User: The target is ribonuclease VapC: MNYLLDTNACIALINGKPPAVRAKLQKATDAGAQVFVSSIALFELWYGVAKSSRREFNKKRLEVFLAGPVHPLPFEDVDAELAGAIRADLESIGKPIGAYALLIAGQAMRNKLTLITANLSELARIKALAWADWGKP

The starting antibody Fv, numbered sequentially along each chain, is: VH: EVQLQQSGAELVKPGASVKLSCTASGFTISNISIHWVKQRPEKGLEWIGRIFLKRGDIKYDPKFQDKATITADTSSNTAYLQLSSLTSEDTAVYYCAGWGINGFLYWGQGTTLTVSS VL: DIQMTQSPASLSASVGETVTITCRASGNLYELLAWYQQKQGKSPQLLVYNAENLRDGVPSRFSGSGSGTQYSLKINSLQPEDFGSYYCQHLDGSSYTFGGGTKLEIK

Co-folded model of the target and the binder:
Amino acid sequence: MNYLLDTNACIALINGKPPAVRAKLQKATDAGAQVFVSSIALFELWYGVAKSSRREFNKKRLEVFLAGPVHPLPFEDVDAELAGAIRADLESIGKPIGAYALLIAGQAMRNKLTLITANLSELARIKALAWADWGKP
Amino acid sequence: EVQLQQSGAELVKPGASVKLSCTASGFTISNISIHWVKQRPEKGLEWIGRIFLKRGDIKYDPKFQDKATITADTSSNTAYLQLSSLTSEDTAVYYCAGWGINGFLYWGQGTTLTVSS
Amino acid sequence: DIQMTQSPASLSASVGETVTITCRASGNLYELLAWYQQKQGKSPQLLVYNAENLRDGVPSRFSGSGSGTQYSLKINSLQPEDFGSYYCQHLDGSSYTFGGGTKLEIK
Repeated sequence: MNYLLDTNACIALINGKPPAVRAKLQKATDAGAQVFVSSIALFELWYGVAKSSRREFNKKRLEVFLAGPVHPLPFEDVDAELAGAIRADLESIGKPIGAYALLIAGQAMRNKLTLITANLSELARIKALAWADWGKP
Repeated sequence: EVQLQQSGAELVKPGASVKLSCTASGFTISNISIHWVKQRPEKGLEWIGRIFLKRGDIKYDPKFQDKATITADTSSNTAYLQLSSLTSEDTAVYYCAGWGINGFLYWGQGTTLTVSS
Repeated sequence: DIQMTQSPASLSASVGETVTITCRASGNLYELLAWYQQKQGKSPQLLVYNAENLRDGVPSRFSGSGSGTQYSLKINSLQPEDFGSYYCQHLDGSSYTFGGGTKLEIK
């Protein structure tokens, strides 16, 4: 089973808090799983660095995280097609979700990855999406 | 379980070359960076370099750039450290270590290299 | 280019004592600092990452602290298994400099 990290899962790993997220990543890599970081999450992480009052500090921490056992996952045109369909479906039932969460969900579904997220209130609306919350034991 | 198993002790003559190995089990070696670390009794730990196959990334400490060559082979799940033009200063224990989120989490058992005439 | 100075080089202490090992850097580490324990004849083992975060399974009697150029590892209530060598390490993704080590011996 392979995984895709959302932005908040990445932040939790960078900070080491909560420790459960790091423990779950460790178990996944010990089992030979591949762990990906969405390019959408990477955008949000670099935006956070660029606007930070502690820019060099946050840049260094992000760079160390990206040198770890995680793999950037590019957003491709086939991901866009799937994300667009998901967006239309959710709007048709009056339950839209945030744009970035939607794009990341499209990547996870197209690549058959389990999305690591704590945003269950929105993402549970996408029935075909596999997800897990590594912040919980 | 994740393990790094290193090749056995080596006794070599000055001027020769040696190739030390580090075989991973419990994970695919291309999925993490593999680092090499030198330890002499009174000199502590020295970082030699790293290889991260999935990113095509090989880097050396400048001190070892003309001494060490790091390679890896995904088909055998093995990383290698080749040391050239050996001298007595190369006598040490050599560790391979796997990078795991902000530190070296996985360590091989070490390979003792003795360079002696 | 970062130089790491670890002190003391050796330390004698009794079981039950509290000890502190320090690591001073020539430049700001941005708290990207790890601590390792190495028992005689064994490989190093990660204790602390990001200056203060314990690796899973490390006893809570270990604690890391510090910022900028100065960092410490504190071991409360020493146990027999804590004797060995300790190393700090700066790791910023492109360089991986170790301190000179501290040998912790039983008094």

Model: All structures and binding effects here are a model's predictions, presumably reasonable but not measured.

User: Is binding diminished by heavy p.Gly100Ser with light p.Tyr30Ile?

Model: Yes, predicted binding is greatly diminished, so the starting design remains the current lead. Light Tyr30 lies against target Glu56, Phe57 and Lys60, while heavy Gly100 grazes target Pro69. The mutant cannot be placed reliably, and neither replacement can be blamed alone.

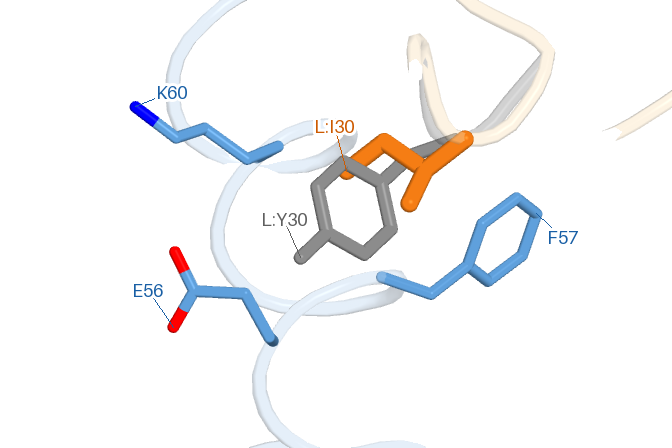
Light p.Tyr30Ile beside target Glu56, Phe57 and Lys60, with the old side chain gray, the new orange and target residues blue. The close-ups each come from a single predicted structure, whose polar contacts are dashed; the text counts only contacts that most of the models share.

User: How does light p.Tyr30Ser with light p.Asn50Ile compare with the current lead?

Model: It probably underperforms and is dropped. It removes the same aromatic ring, plus the amide that hydrogen-bonds to the backbone of target Ile14. Either loss could matter, but the new pose is uncertain.

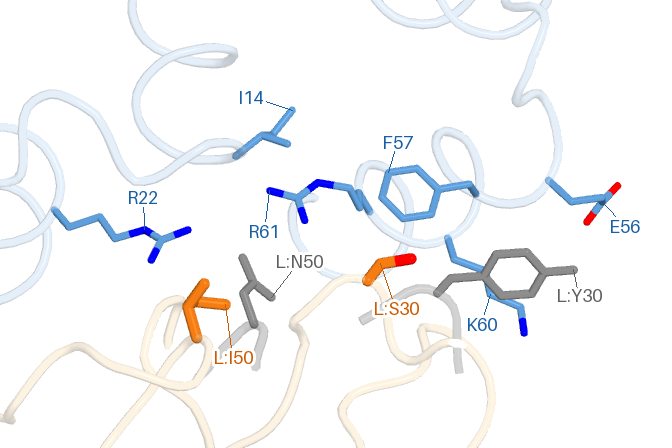
Light p.Tyr30Ser and p.Asn50Ile with target Ile14, Glu56, Phe57 and Lys60.

User: Does heavy p.Gly56Asp with light p.Tyr49Glu loosen the hold on the target?

Model: No, the modelled hold becomes firmer, and both are kept. At light framework position 49, packing against target Arg22 gives way to a salt bridge, plausibly a better use of its positive charge. Heavy position 56 has no stable contact either way. Elsewhere, light Arg55 gains a hydrogen bond to target Gln26, while light Asp92 loses its bridge to target Lys60.

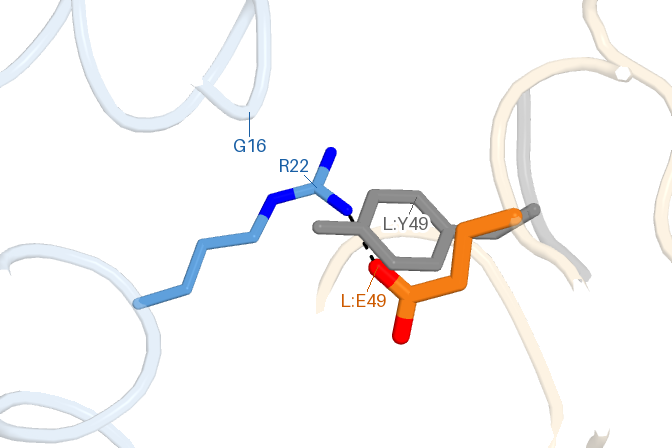
Light p.Tyr49Glu with target Gly16 and Arg22.

User: Is it correct that heavy p.Arg55Lys outperforms the current lead?

Model: Yes, it is predicted to, and it carries forward. In CDR-H2, arginine hydrogen-bonds to the backbone of target Leu66 and Val70. Lysine keeps both and adds target Gly68, perhaps because its compact charged tip fits among the carbonyls. Heavy Tyr106 also gains a bond to target Gln26.

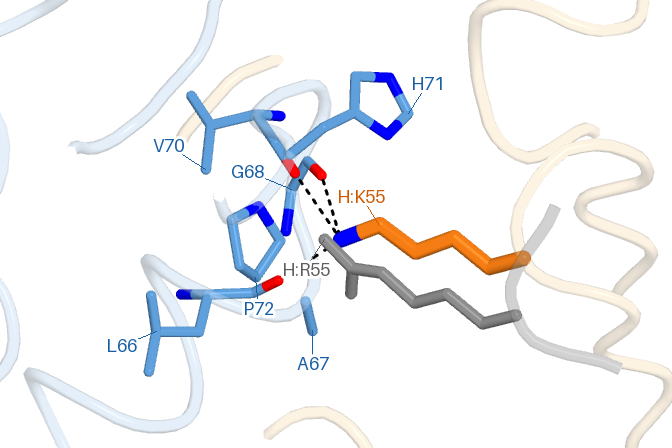
Heavy p.Arg55Lys with target Leu66, Gly68 and Val70.

User: Does heavy p.Phe52Tyr hurt or help?

Model: Neither, by prediction, so phenylalanine stays. This CDR-H2 ring trades packing on target Gly68 for a hydrogen bond to its backbone. Light Glu52 loses its salt bridge to target Lys17, possibly offsetting any gain.

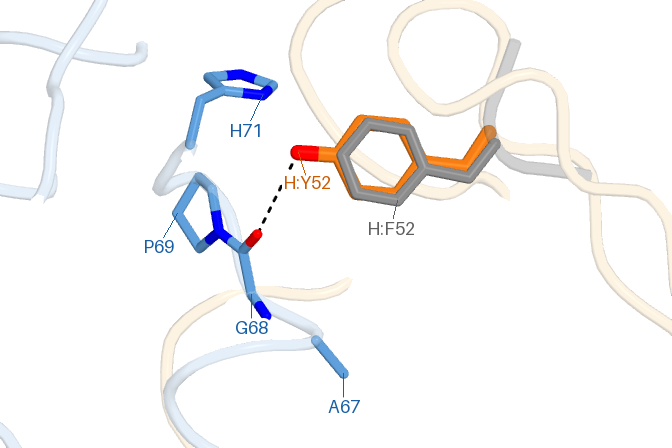
Heavy p.Phe52Tyr with target Gly68 and Pro69.

User: Is the antibody a worse binder after heavy p.Ile32Arg?

Model: No, it is expected to bind better and becomes the current lead. In CDR-H1, isoleucine only brushes target Thr29 and Pro69. Arginine hydrogen-bonds to target Thr29 and the Gln26 backbone and forms a salt bridge with Asp30. Its length and charge seem to suit this polar stretch of helix.

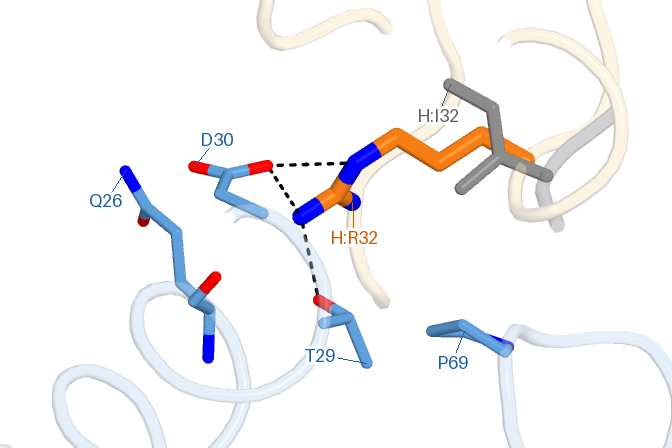
Heavy p.Ile32Arg with target Gln26, Thr29 and Asp30.

User: Is binding diminished by heavy p.Leu105Met, heavy p.Tyr106Asn and light p.Glu52Asp together?

Model: Yes, computed binding falls sharply, and none is kept. In CDR-H3, heavy Leu105 rests on target Gln26 and heavy Tyr106 hydrogen-bonds to target Gln26 and Asp30, while light Glu52 pairs with target Lys17. No replacement maintains a contact; asparagine and aspartate may be too short. Three light CDR-L2 residues also lose hydrogen bonds.

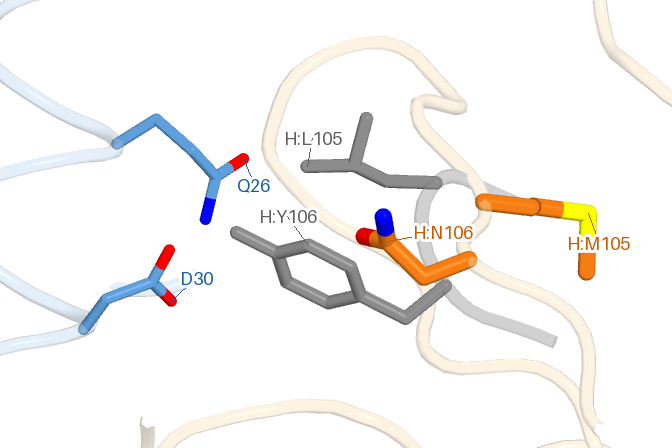
Heavy p.Leu105Met and p.Tyr106Asn with target Gln26 and Asp30.

User: Evaluate light p.Glu49Tyr against the current lead.

Model: It probably underperforms, so glutamate stays. Tyrosine again leans on target Arg22 without a salt bridge, and several heavy-chain contacts shift. This reversion isolates light position 49, supporting the inference that charge pairing helps there.

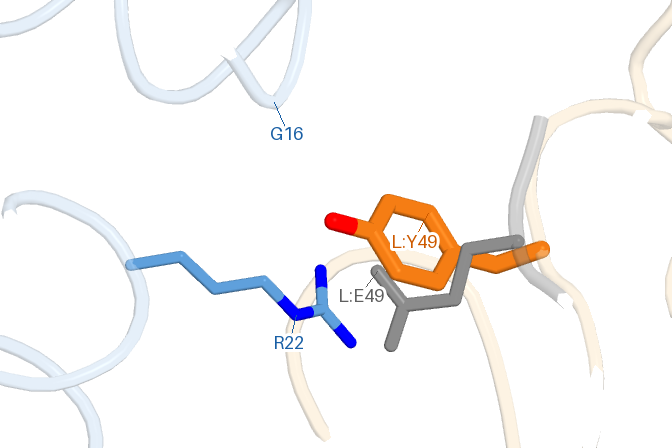
Light p.Glu49Tyr with target Gly16 and Arg22.

User: Does heavy p.Asn102Met reduce the hold?

Model: No, the predicted hold tightens, and methionine is kept. In CDR-H3, asparagine skims target Leu13, Ile14 and Val64, whereas methionine settles against Val64, suggesting that this patch prefers a nonpolar partner. Light Asn50 gains a hydrogen bond to target Arg22, though light Glu31 loses its bridge to target Arg61.

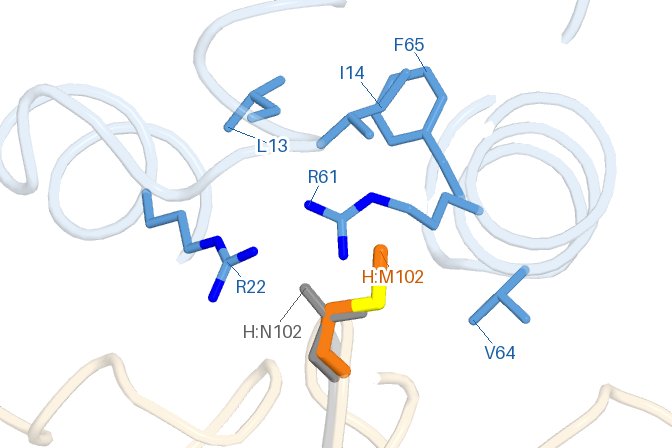
Heavy p.Asn102Met with target Leu13, Ile14 and Val64.

User: Is it true that heavy p.Arg32Ile with light p.Arg55Glu outperforms the current lead?

Model: No, it is predicted to underperform by a wide margin and is discarded. Heavy position 32 loses its contacts with target Gln26, Thr29 and Asp30, and light position 55, in CDR-L2, loses its hydrogen bond to target Gln26. Both arginines may anchor this helix, though their shares cannot be separated here.

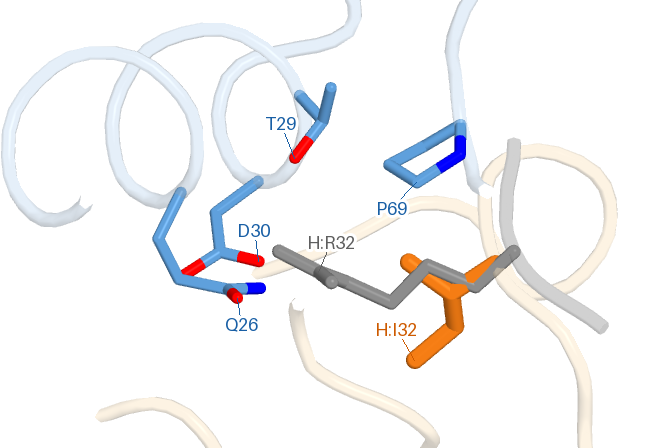
Heavy p.Arg32Ile with target Gln26, Thr29 and Asp30.

User: Say whether heavy p.Lys55Tyr hurts or helps.

Model: It hurts modelled binding severely, so lysine stays. The backbone bonds to target Leu66, Gly68 and Val70 disappear, leaving glancing contact with Leu66 and Pro72. A bulky neutral ring apparently cannot stand in for a flexible, positively charged donor.

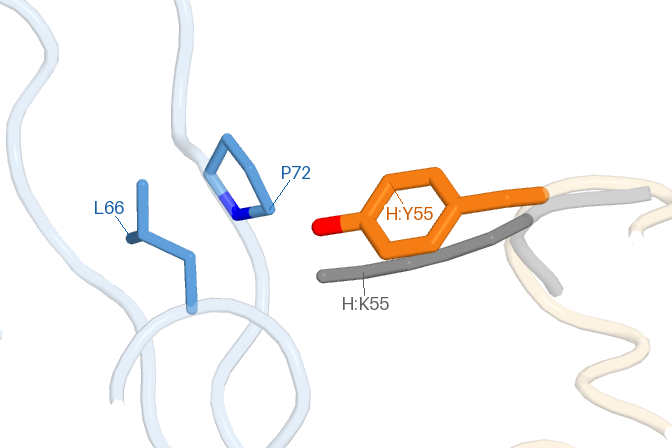
Heavy p.Lys55Tyr with target Leu66 and Pro72, the old binder overlaid on the new pose.

User: Is binding worse after heavy p.Trp99Phe, light p.Gly93Ala and light p.Tyr96Phe?

Model: No, it is computed to be better, and all three carry forward. In CDR-H3, tryptophan scarcely meets target Val64 and Gly68, whereas the smaller phenylalanine sits against Gly68. In CDR-L3, glycine grazes target Val64, while alanine packs against target Glu63. Light position 96 makes no lasting contact either way, and light Asp92 regains its bridge to target Lys60. Closer packing may explain the gain, but no single replacement earns the credit.

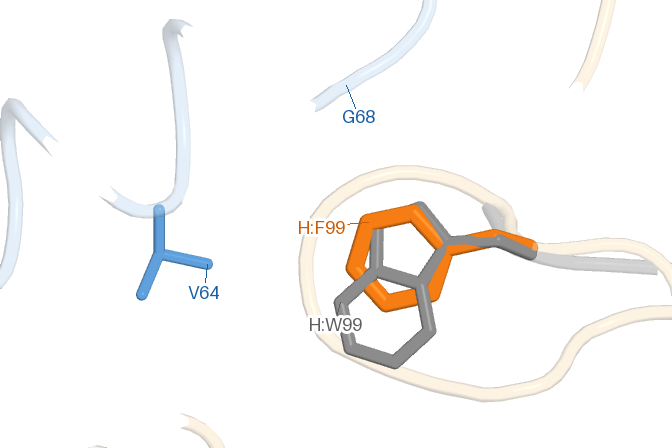
Heavy p.Trp99Phe with target Val64 and Gly68.

User: Is binding diminished in the heavy p.Ile101Val mutant?

Model: No, predicted binding is about the same, and the current lead stands. Isoleucine in CDR-H3 contacts target Leu13, Arg22, Leu25 and Phe65, while the shorter valine keeps only Arg22. The contacts do not explain this tolerance.

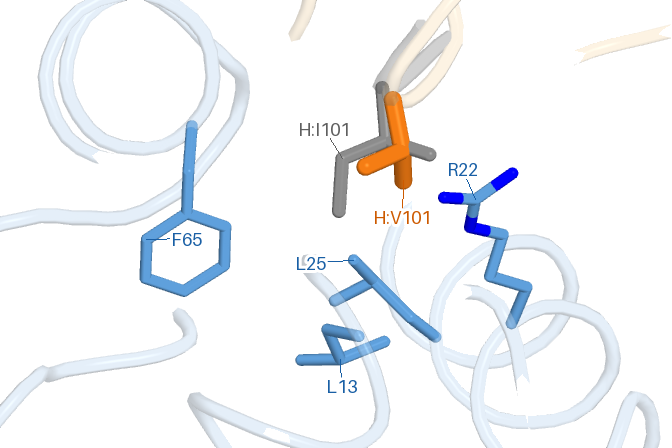
Heavy p.Ile101Val with target Leu13, Arg22, Leu25 and Phe65.

User: Evaluate heavy p.Ile101Leu with light p.Asn53Gln.

Model: It probably matches the current lead and is not adopted. Leucine retains target Leu13, Leu25 and Phe65 but loses Arg22. Glutamine, in CDR-L2, preserves the backbone hydrogen bond to target Asn15 and adds a bond to Arg22, while light Glu52 loses its bridge to target Lys17. These changes may cancel out.

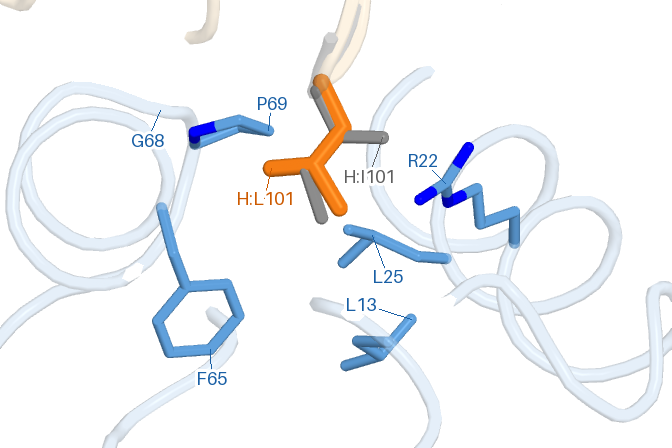
Heavy p.Ile101Leu with target Leu13, Arg22, Leu25 and Phe65.

User: Which design is best overall, and what does this target want?

Model: The best combines heavy p.Ile32Arg, p.Arg55Lys, p.Gly56Asp, p.Trp99Phe and p.Asn102Met with light p.Tyr49Glu, p.Gly93Ala and p.Tyr96Phe. It has a confidently modelled interface and is predicted to bind far better than the start: VH: EVQLQQSGAELVKPGASVKLSCTASGFTISNRSIHWVKQRPEKGLEWIGRIFLKKDDIKYDPKFQDKATITADTSSNTAYLQLSSLTSEDTAVYYCAGFGIMGFLYWGQGTTLTVSS VL: DIQMTQSPASLSASVGETVTITCRASGNLYELLAWYQQKQGKSPQLLVENAENLRDGVPSRFSGSGSGTQYSLKINSLQPEDFGSYYCQHLDASSFTFGGGTKLEIK

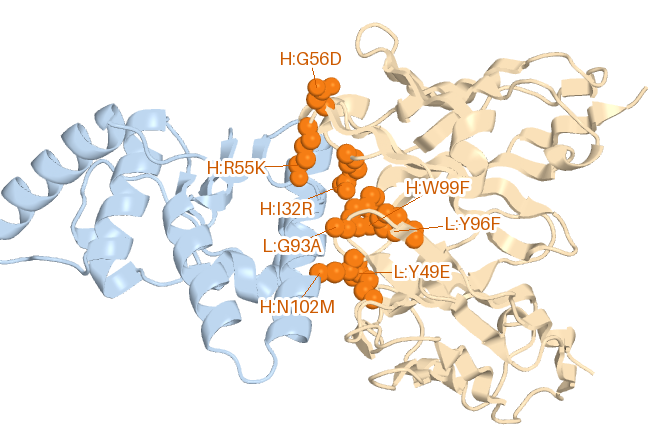
The final complex, with the target pale blue, the binder pale orange and side chains that differ from the start as orange spheres.

The predictions favor complementary charges: arginine at heavy 32 for target Asp30, glutamate at light 49 for target Arg22, and lysine at heavy 55 for the target backbone around Gly68. They also favor nonpolar CDR-H3 side chains, with methionine at heavy 102 and isoleucine, valine or leucine at heavy 101.

Less directly, the combined mutants support phenylalanine at heavy 99, alanine at light 93, and keeping heavy Gly100, Leu105 and Tyr106 and light Tyr30, Asn50, Glu52 and Arg55. The predictions argue against tyrosine at heavy 55 or light 49, and against shortening the polar side chains that reach target Gln26 and Asp30.